The target was a nuclear transport factor 2 family protein from Paludibacterium sp.

Target sequence: MARQINGAVKVARAYFEAMANKDVAGVLALAAEQVTCDSPAGSLSGVQAYRGFHEGFARMLEKLTLQALFGDEERAVIVYRADTLPVKGGYVTEHLTVRAGKIVADQFIYDAAPYAAYLAALPQR

Starting nanobody, numbered sequentially along its chain: QVQLVESGGGLVQAGGSLRLSCAASGFYLFWSQVAWYRQAPGKEREWVAAIIFFNGSTKYADSVKGRFTISRDNAKNTVYLQMNSLKPEDTAVYYCYVRGVDEYWGQGTQVTVSA

Modelled complex:
Amino acid sequence: MARQINGAVKVARAYFEAMANKDVAGVLALAAEQVTCDSPAGSLSGVQAYRGFHEGFARMLEKLTLQALFGDEERAVIVYRADTLPVKGGYVTEHLTVRAGKIVADQFIYDAAPYAAYLAALPQR
Amino acid sequence: QVQLVESGGGLVQAGGSLRLSCAASGFYLFWSQVAWYRQAPGKEREWVAAIIFFNGSTKYADSVKGRFTISRDNAKNTVYLQMNSLKPEDTAVYYCYVRGVDEYWGQGTQVTVSA
């Protein structure tokens, strides 16, 4: 198969659009079965854990605003702002590794402290 | 399909130990605060301990500090309550409670501490 110039950028753009529209099925269609996800809280492995992460994110999400998207045929970096129920305008960076048109690794980089503060402030029941 | 399944309850003598588990399926606990509550017969449900799932930060009721430890395992999407030095007054149904964007209660697991 011929190598696509900036193939990971095209995957990352489709991924961001699916995520911004809360289209979790569309996100998972771009992910490999064995996808890994690293974040400030730890690692997830497999498409079912990745689904769970994105379903949770979609439920709290209000709006994503794309800031930058860079990459080549195998890797992409997306920088965006996320307006969520707990945190407005938080910066998020994702470093994606793509193989054969599928995301095989997704590294999240963001400040988790405001999310922790929100959860800590929830009243007892 | 969203489920919270508590397990690990049972009968134990005073001074003994039990470990409760709360495993979630159908949603990811990462974005949640997870708490244990308990309810003894004829009493109101009371808060026991809580953890912020993604960073592991914990809080405890005064009545259980030093005896109970709440923890989590990201890979298993599960929260634990290690209960040591159990007393008869710890006898209750223990409930897992998840809060964040959504809220869910488990069905409970019985803990009975005999004198």
């Amino acid at each position: 198969m011929a190598r696509q110039i900036n193939g990971a950028v095209k995957v990352a753009r489709a991924y961001f659009e699916a995520m911004a529209n809360k289209d979790v099925a569309g996100v998972l269609a771009l992910a490999a079965e064995q996808v890994t996800c690293d974040s400030p809280a730890g690692s997830l492995s497999g498409v079912q854990a990745y689904r769970g992460f994105h379903e949770g994110f979609a439920r709290m999400l209000e709006k994503l605003t794309l800031q930058a998207l860079f990459g080549d045929e195998e890797r992409a970096v997306i920088v965006y702002r996320a307006d969520t129920l707990p945190v407005k305008g938080g910066y998020v960076t994702e470093h994606l590794t793509v193989r054969a048109g599928k995301i095989v690794a997704d590294q999240f980089i963001y400040d988790a402290a405001p999310y922790a503060a929100y959860l800590a402030a929830l009243p007892q029941r | 399909q969203v489920q919270l399944v508590e397990s690990g309850g049972g009968l134990v003598q005073a001074g003994g130990s039990l470990r409760l588990s709360c495993a979630a399926s159908g949603f990811y606990l990462f974005w949640s605060q997870v708490a244990w509550y308990r309810q003894a017969p004829g009493k109101e449900r009371e808060w026991v301990a809580a953890i912020i799932f993604f960073n592991g930060s914990t809080k405890y009721a005064d009545s259980v500090k030093g005896r109970f430890t709440i923890s989590r395992d990201n890979a298993k999407n599960t929260v634990y309550l290690q209960m040591n030095s159990l007393k008869p007054e710890d006898t209750a149904v223990y409930y897992c409670y998840v809060r964040g964007v959504d809220e869910y209660w488990g069905q409970g697991t019985q803990v009975t501490v005999s004198a």

All structures and binding effects described here are computed predictions, not experimental measurements.

## Trial 1: Position 52

The first change was Ile52→Phe in the binder's CDR2, where isoleucine lay against target residues Ala116, Leu119 and Ala120. This binder was predicted to bind far more weakly than the running best, at this point the starting design.

The variant could not be placed reliably on the target. A rigid aromatic ring was probably too bulky for the space against this helix, and Ile52 was kept.

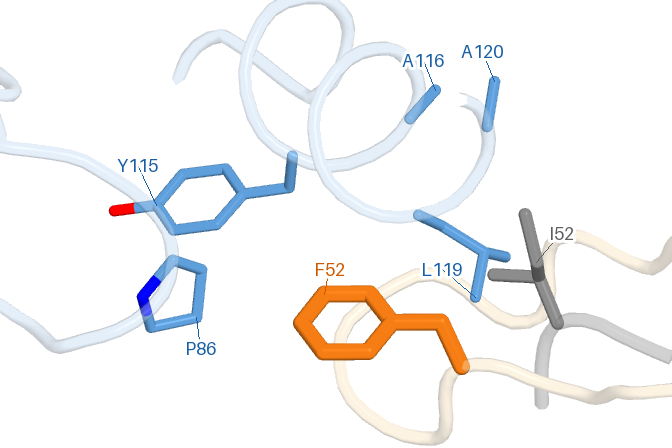
Ile52→Phe, with the old side chain in gray, the new one in orange and target residues, including Ala116, Leu119 and Ala120, in blue. Throughout, dashed lines are the polar contacts of just the one model drawn; some don't hold up in repeat predictions, and the text doesn't count them.

## Trial 2: Position 28

Tyr28→Thr replaced a CDR1 ring that rested on the target's Leu44, Gly52 and Phe53. The prediction was no appreciable difference, and the running best stood.

Threonine reached only Gly52. The tyrosine's other contacts apparently contributed little in this version of the loop.

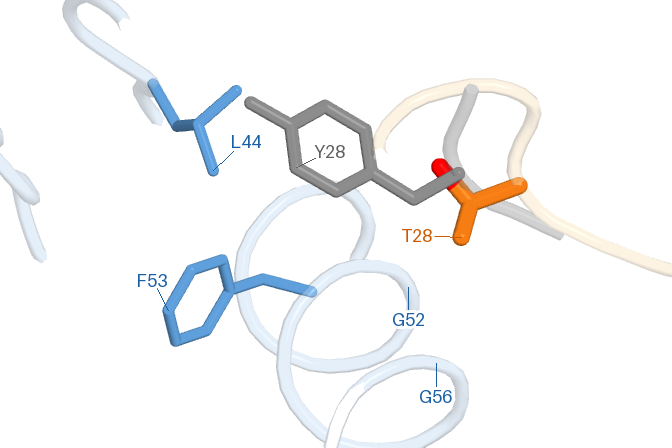
Tyr28→Thr beside target Leu44, Gly52 and Phe53.

## Trial 3: Position 31

Trp31→Ala removed a CDR1 indole in contact with target Phe53, Gly56, Met60 and Tyr115. The change greatly weakened predicted binding and was discarded.

No dependable binding arrangement emerged. Tryptophan can lie close against a helix where glycine leaves room, and here it also reached a second helix. Alanine's methyl group presumably could not bridge the two.

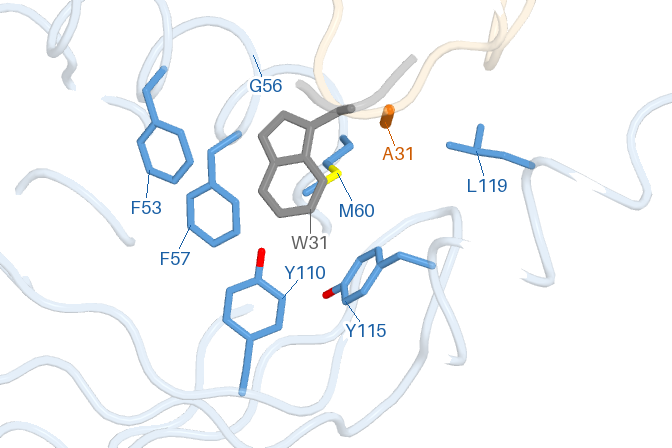
Trp31→Ala among target Phe53, Gly56, Met60 and Tyr115.

## Trial 4: Position 99

In CDR3, Arg99→Gly removed a side chain that touched target Leu122 and Pro123, hydrogen-bonded to the Pro123 backbone and lay near Arg125. This binder was predicted to bind more strongly than the running best, so Gly99 was carried forward.

Glycine only grazed target Leu119 and Leu122, while the binder's Val101 gained contact with target Leu85. Relief of repulsion between the arginines, or greater freedom in the loop, may have outweighed the lost hydrogen bond.

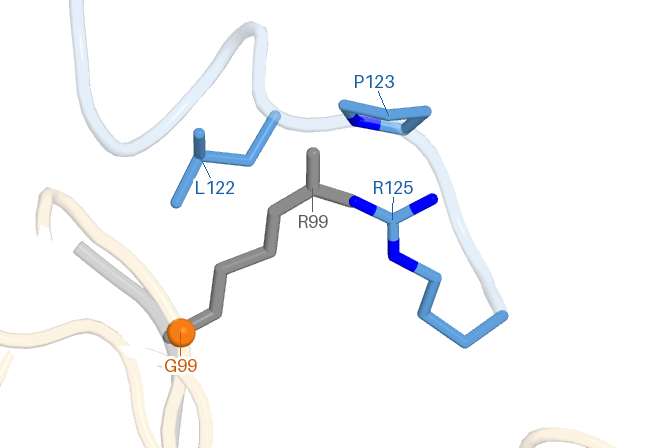
Arg99→Gly near target Leu122, Pro123 and Arg125.

## Trial 5: Positions 28, 31 and 33

Tyr28→Leu, Trp31→Asn and Gln33→Phe were combined in CDR1. Tyr28 covered the target's Leu44 patch, Trp31 spanned target Phe53 and Tyr115, and Gln33 hydrogen-bonded to the backbone of target Leu119. The computed verdict was far worse, and none was kept.

The model found no convincing placement. Loss of the indole was a plausible cause, given trial 3, but the other changes may have contributed.

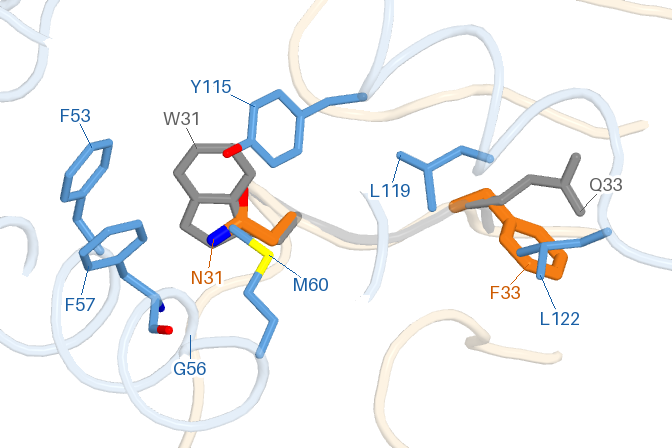
Trp31→Asn and Gln33→Phe, overlaid on the earlier design's pose, near target Phe53, Tyr115 and Leu119.

## Trial 6: Position 97

Tyr97→Arg altered a CDR3 residue that lay against target Arg125 and hydrogen-bonded to it. The change weakened modelled binding and was dropped.

The new arginine merely brushed target Pro123. Arg125 also lost its salt bridge to binder Glu103 and its backbone hydrogen bond to binder Tyr37, although binder Trp47 gained a bond to target Gln124. Replacing an aromatic partner with a positive charge probably pushed Arg125 away.

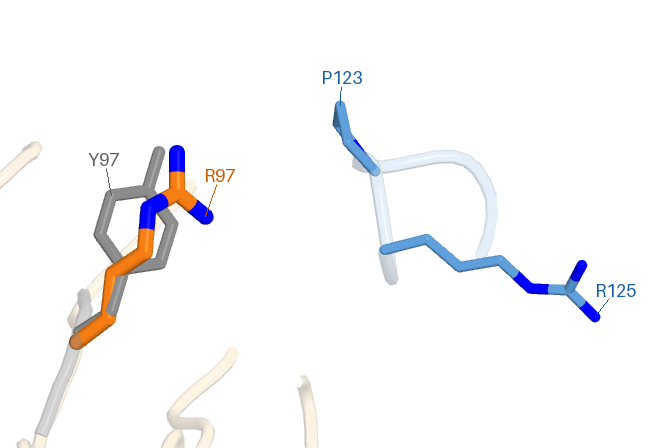
Tyr97→Arg beside target Pro123 and Arg125.

## Trial 7: Position 100

Gly100→Leu added a side chain where CDR3 skimmed target Tyr118, Leu119 and Leu122. This binder was expected to bind more weakly than the running best, and glycine stayed.

Leucine reached target Met60, and binder Tyr104 bonded to target Arg59. However, binder Tyr28 lost contact with target Leu44 and Phe53, as did binder Trp105 with target Arg125. The added bulk may have shifted how the whole binder sat.

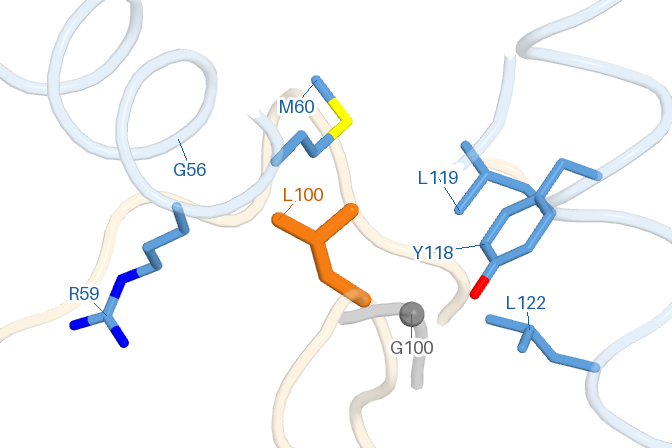
Gly100→Leu near target Met60, Tyr118, Leu119 and Leu122.

## Trial 8: Position 54

Phe54→Leu exchanged a CDR2 ring nestled against target Ala41, Tyr115, Ala116 and Leu119. The predicted result was essentially no difference, so Phe54 remained.

Leucine preserved these contacts except the one with Leu119, suggesting that the site needed hydrophobic bulk more than aromaticity.

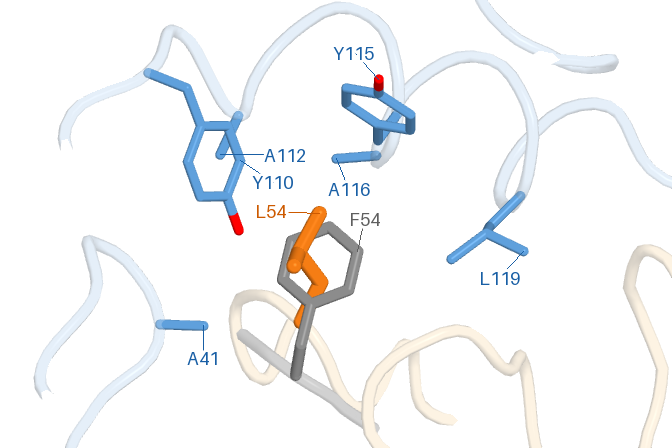
Phe54→Leu among target Ala41, Tyr115, Ala116 and Leu119.

## Trial 9: Positions 27, 100 and 102

Phe27→Leu in CDR1 accompanied Gly100→Asn and Asp102→Tyr in CDR3. Phe27 had no steady target partner, Gly100 lightly touched the region around target Tyr118, and Asp102 formed a salt bridge with target Arg59. Together the changes sharply weakened predicted binding and were rejected.

Leu27 and Asn100 made only glancing contacts, and Tyr102 made no lasting ones. The Arg59 salt bridge disappeared, as did that between binder Glu103 and target Arg125. These losses probably mattered, though no single change could be blamed.

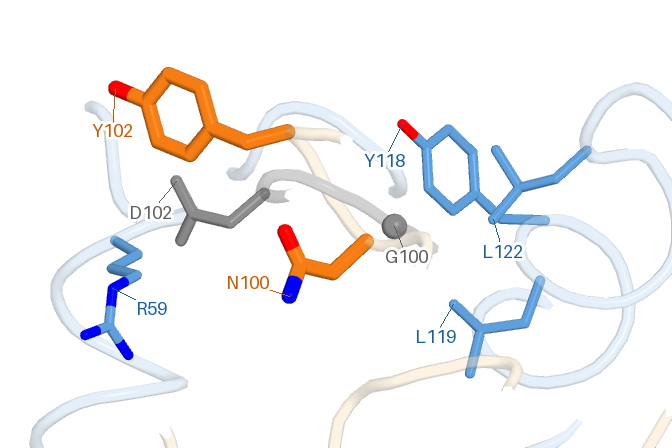
Gly100→Asn and Asp102→Tyr near target Arg59, Tyr118 and Leu122.

## Trial 10: Position 30

Phe30→Trp enlarged a CDR1 ring that touched target Ala41 and Phe53. This binder was predicted to bind about as strongly as the running best and was not adopted.

Tryptophan kept those partners and added target Gly42 and Leu44. Covering more surface did not in itself bring a predicted benefit.

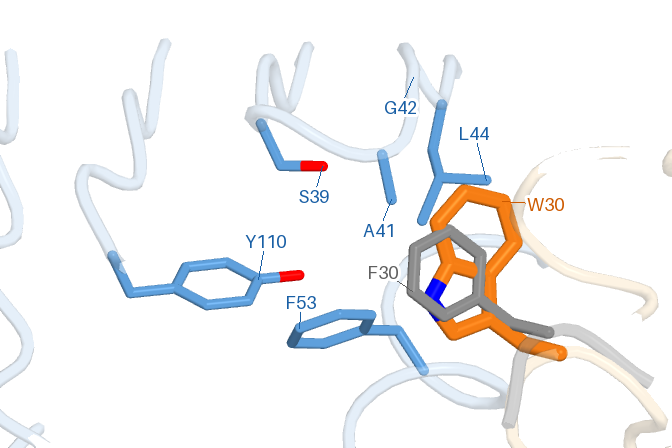
Phe30→Trp beside target Ala41, Gly42, Leu44 and Phe53.

## Trial 11: Positions 26, 28 and 30

Gly26→Arg, Tyr28→Ser and Phe30→Gln made CDR1 more polar. Gly26 had no stable target contact, while the two rings together covered target Ala41, Leu44, Gly52 and Phe53. The computed call was roughly a tie, leaving the running best in place.

Arg26 found no partner, Ser28 touched only Gly52, and Gln30 only Ala41. Elsewhere, the backbone of binder Trp31 bonded to target Tyr115, and binder Gln33 and Phe54 reached target Leu122 and Ala112, respectively. These gains may have offset the lost packing.

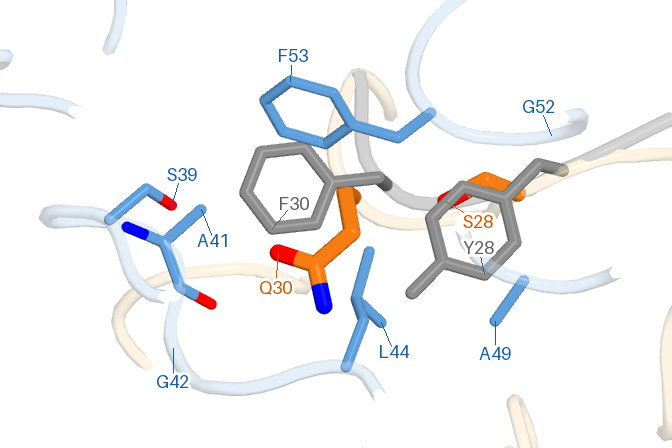
Phe30→Gln and Tyr28→Ser near target Ala41, Leu44, Gly52 and Phe53.

## Trial 12: Position 26

Gly26→Asn was tried alone, at the CDR1 position that had no consistent contact with the target. The change improved predicted binding and joined Gly99 in the running best.

Asparagine made no steady contact either, so direct interactions did not explain the result. Farther away, binder Gln33 met target Leu122, binder Val101 met target Pro86, and the backbone of binder Gly100 hydrogen-bonded to target Tyr118. An indirect effect on loop shape was one possibility.

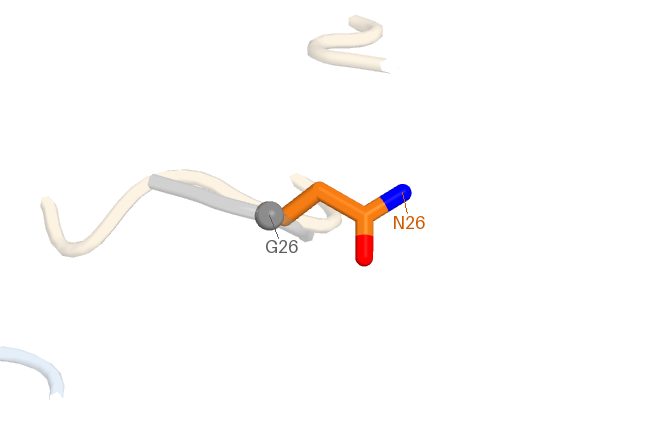
Gly26→Asn, with no target residue close enough to be drawn.

## Trial 13: Positions 28, 30 and 33

Tyr28→Phe, Phe30→Gly and Gln33→Arg were made together in CDR1. The old rings shared target Phe53 and the surface around it, while Gln33 touched target Leu122 and bonded to the Leu119 backbone. This binder was predicted to bind more strongly than the running best, and all three changes were carried forward.

Phe28 settled on target Ala41, Gly42, Leu44 and Phe53, whereas Gly30 made only faint contact. Arg33 lay along target Leu119 and Leu122 and hydrogen-bonded to their backbones and that of Pro123. Arginine suits the carbonyl oxygens exposed at the end of a helix, and removing the ring at position 30 may have made room for Phe28. The trial did not separate these contributions.

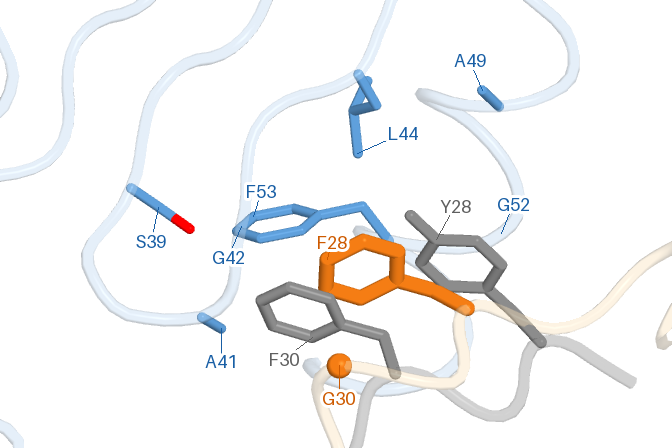
Tyr28→Phe and Phe30→Gly beside target Ala41, Gly42, Leu44 and Phe53.

## Trial 14: Position 28

Phe28→Asn put a small polar group in place of the CDR1 ring covering target Ala41, Gly42, Leu44 and Phe53. The prediction came out far worse, and Phe28 was retained.

Asparagine scarcely reached the patch, and binder Trp31 lost its hydrogen bonds with target Phe53 and Tyr115. Small residues had been tolerated here in trials 2 and 11, so the ring's importance probably depended on the remodelled loop, which now lacked a side chain at position 30.

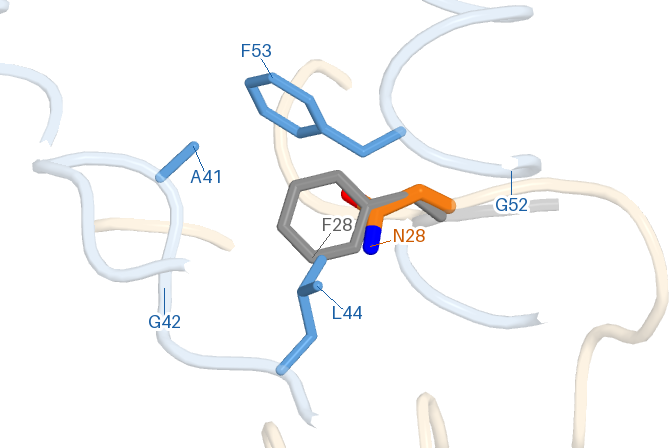
Phe28→Asn near target Ala41, Leu44 and Phe53.

## Trial 15: Positions 52, 54 and 97

Ile52→Val and Phe54→Tyr in CDR2 were combined with Tyr97→Trp in CDR3. Ile52 touched target Leu119 and Ala120; Phe54 touched target Ala41, Ala112, Ala116 and Leu119; and Tyr97 touched target Arg125. The combination greatly weakened computed binding and was set aside.

Val52 and Trp97 kept the same partners, while Tyr54 traded Leu119 for target Pro40. Binder Trp31, however, lost contact with target Ala41 and Tyr115. Even conservative changes may thus have unseated the tryptophan, though which was responsible remained unclear.

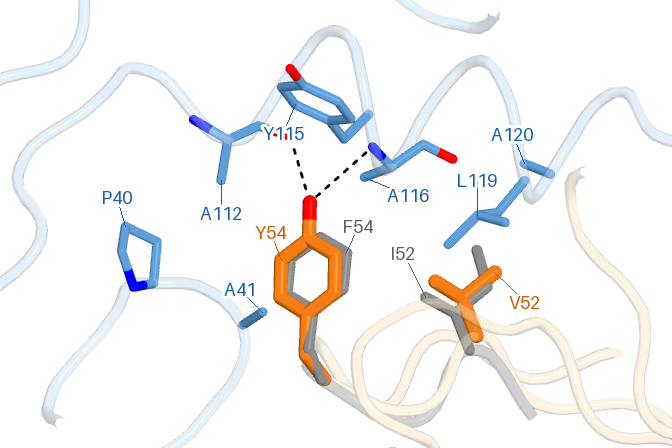
Phe54→Tyr and Ile52→Val among target Pro40, Ala41, Ala116 and Leu119.

## Trial 16: Positions 28, 33 and 99

This trial combined Phe28→Tyr and Arg33→Ala in CDR1 with Gly99→Arg in CDR3. Phe28 occupied the target's Leu44 patch, Arg33 bonded to the target backbone around Leu122, and Gly99 sat lightly nearby. This binder was predicted to bind far more weakly than the running best and was discarded.

Tyr28 no longer covered target Ala41 and Gly42, and Ala33 kept only packing against target Leu119. Arg99 bonded to the backbones of target Tyr118, Leu119 and Ala121, but this apparently could not make up for the CDR1 losses.

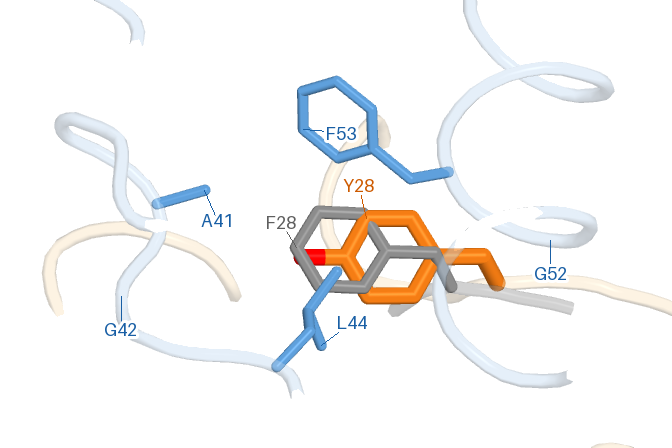
Phe28→Tyr beside target Ala41, Gly42, Leu44 and Phe53.

## Trial 17: Positions 28, 33 and 101

Phe28→Tyr and Arg33→Val altered the same CDR1 contacts, now alongside Val101→Ala in CDR3. Val101 rested on target Met60 and Pro86, and its backbone bonded to target Tyr118. The modelled verdict was far worse, and the running best was unchanged.

Tyr28 bonded to the backbone of target Ala41, and Ala101 touched target Arg59 instead of valine's partners. Val33 offered packing but no hydrogen bonds. Loss of the arginine's bonds could explain both this trial and trial 16, but both also contained Phe28→Tyr.

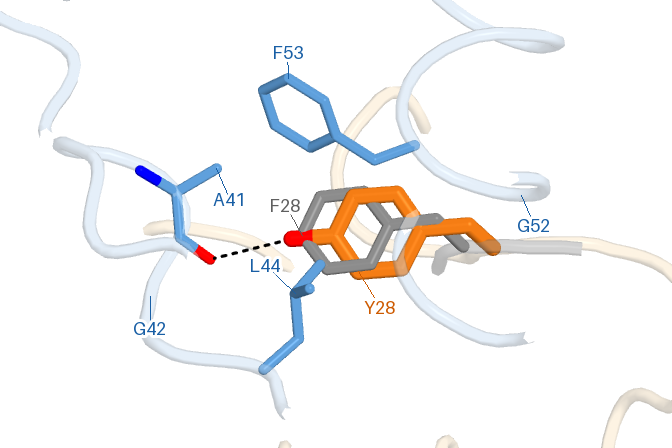
Phe28→Tyr near target Ala41, Leu44, Gly52 and Phe53.

## Trial 18: Position 101

Val101→Arg placed a long, charged side chain where CDR3 met target Met60, Pro86 and Tyr118. The change weakened predicted binding, so valine stayed.

Arginine instead touched target Leu85 and bonded to the backbone of target Arg59. The binder's backbone at positions 100 and 101 lost its bonds to Tyr118. A compact hydrophobic residue probably seated this loop better.

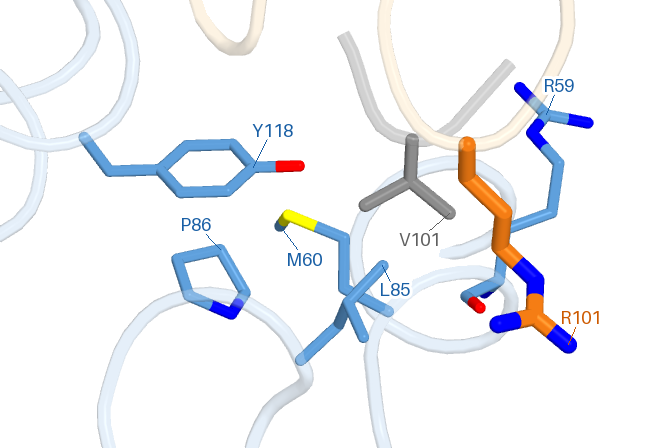
Val101→Arg among target Arg59, Met60, Leu85, Pro86 and Tyr118.

## Trial 19: Positions 32, 99 and 103

Ser32→Tyr in CDR1 accompanied Gly99→Arg and Glu103→Ile in CDR3. Ser32 and Gly99 both brushed target Leu119, while Glu103 formed a salt bridge with target Arg125. The set had essentially no effect on predicted binding and was not kept.

Tyr32 hydrogen-bonded to target Arg59, Arg99 leaned on target Leu122, and Ile103 had no steady partner. Gains and losses may have cancelled. In this combination, at least, neither Gly99 nor the Glu103 salt bridge was indispensable.

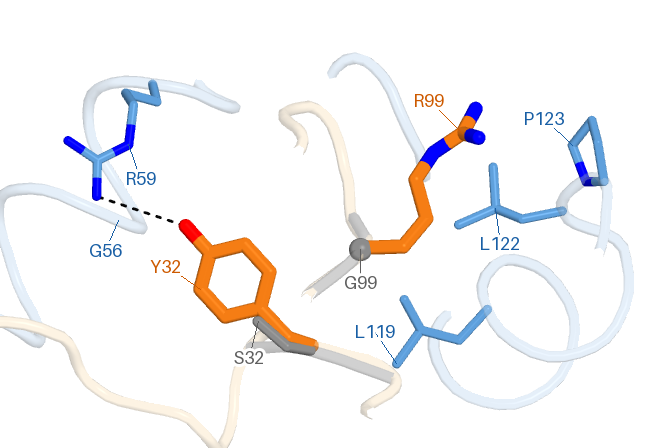
Gly99→Arg and Ser32→Tyr near target Arg59, Leu119 and Leu122.

## The resulting design

The best design overall came from trial 13 and carried Gly26→Asn, Tyr28→Phe, Phe30→Gly, Gln33→Arg and Arg99→Gly. It was predicted to bind far better than the starting nanobody, with a confidently modelled interface.

Final sequence: QVQLVESGGGLVQAGGSLRLSCAASNFFLGWSRVAWYRQAPGKEREWVAAIIFFNGSTKYADSVKGRFTISRDNAKNTVYLQMNSLKPEDTAVYYCYVGGVDEYWGQGTQVTVSA

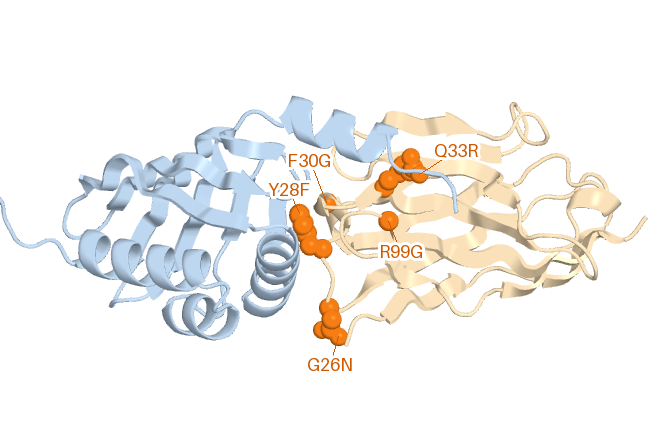
The whole final complex, with the target in pale blue, the binder in pale orange and side chains that differ from the start as orange spheres.

## What the target wants

The predictions favored a closely fitted hydrophobic core. Binder Trp31 bridged the target helices bearing Phe53 and Tyr115, and Phe28, paired with Gly30, covered the target's Ala41 and Leu44. In CDR2, isoleucine suited position 52, while phenylalanine or leucine served at 54. In CDR3, a compact Val101 fitted target Met60 and Pro86, with Gly100 lying close to target Tyr118.

Around this core, the favored design used Arg33 to hydrogen-bond to the target backbone at Leu119, Leu122 and Pro123, Asp102 to pair with target Arg59, and Tyr37, Tyr97 and Glu103 to hold target Arg125. Binder Gly99 and Asn26 each improved predicted binding as single changes despite making little or no direct contact.

The predictions argued against removing the binder's Trp31, putting a ring at 52 or leucine at 100, and placing arginine at 97 or 101. They also disfavored a small polar residue at 28 once position 30 was glycine, and combinations that gave up both Phe28 and Arg33. New contacts seldom helped when they came at the expense of this core.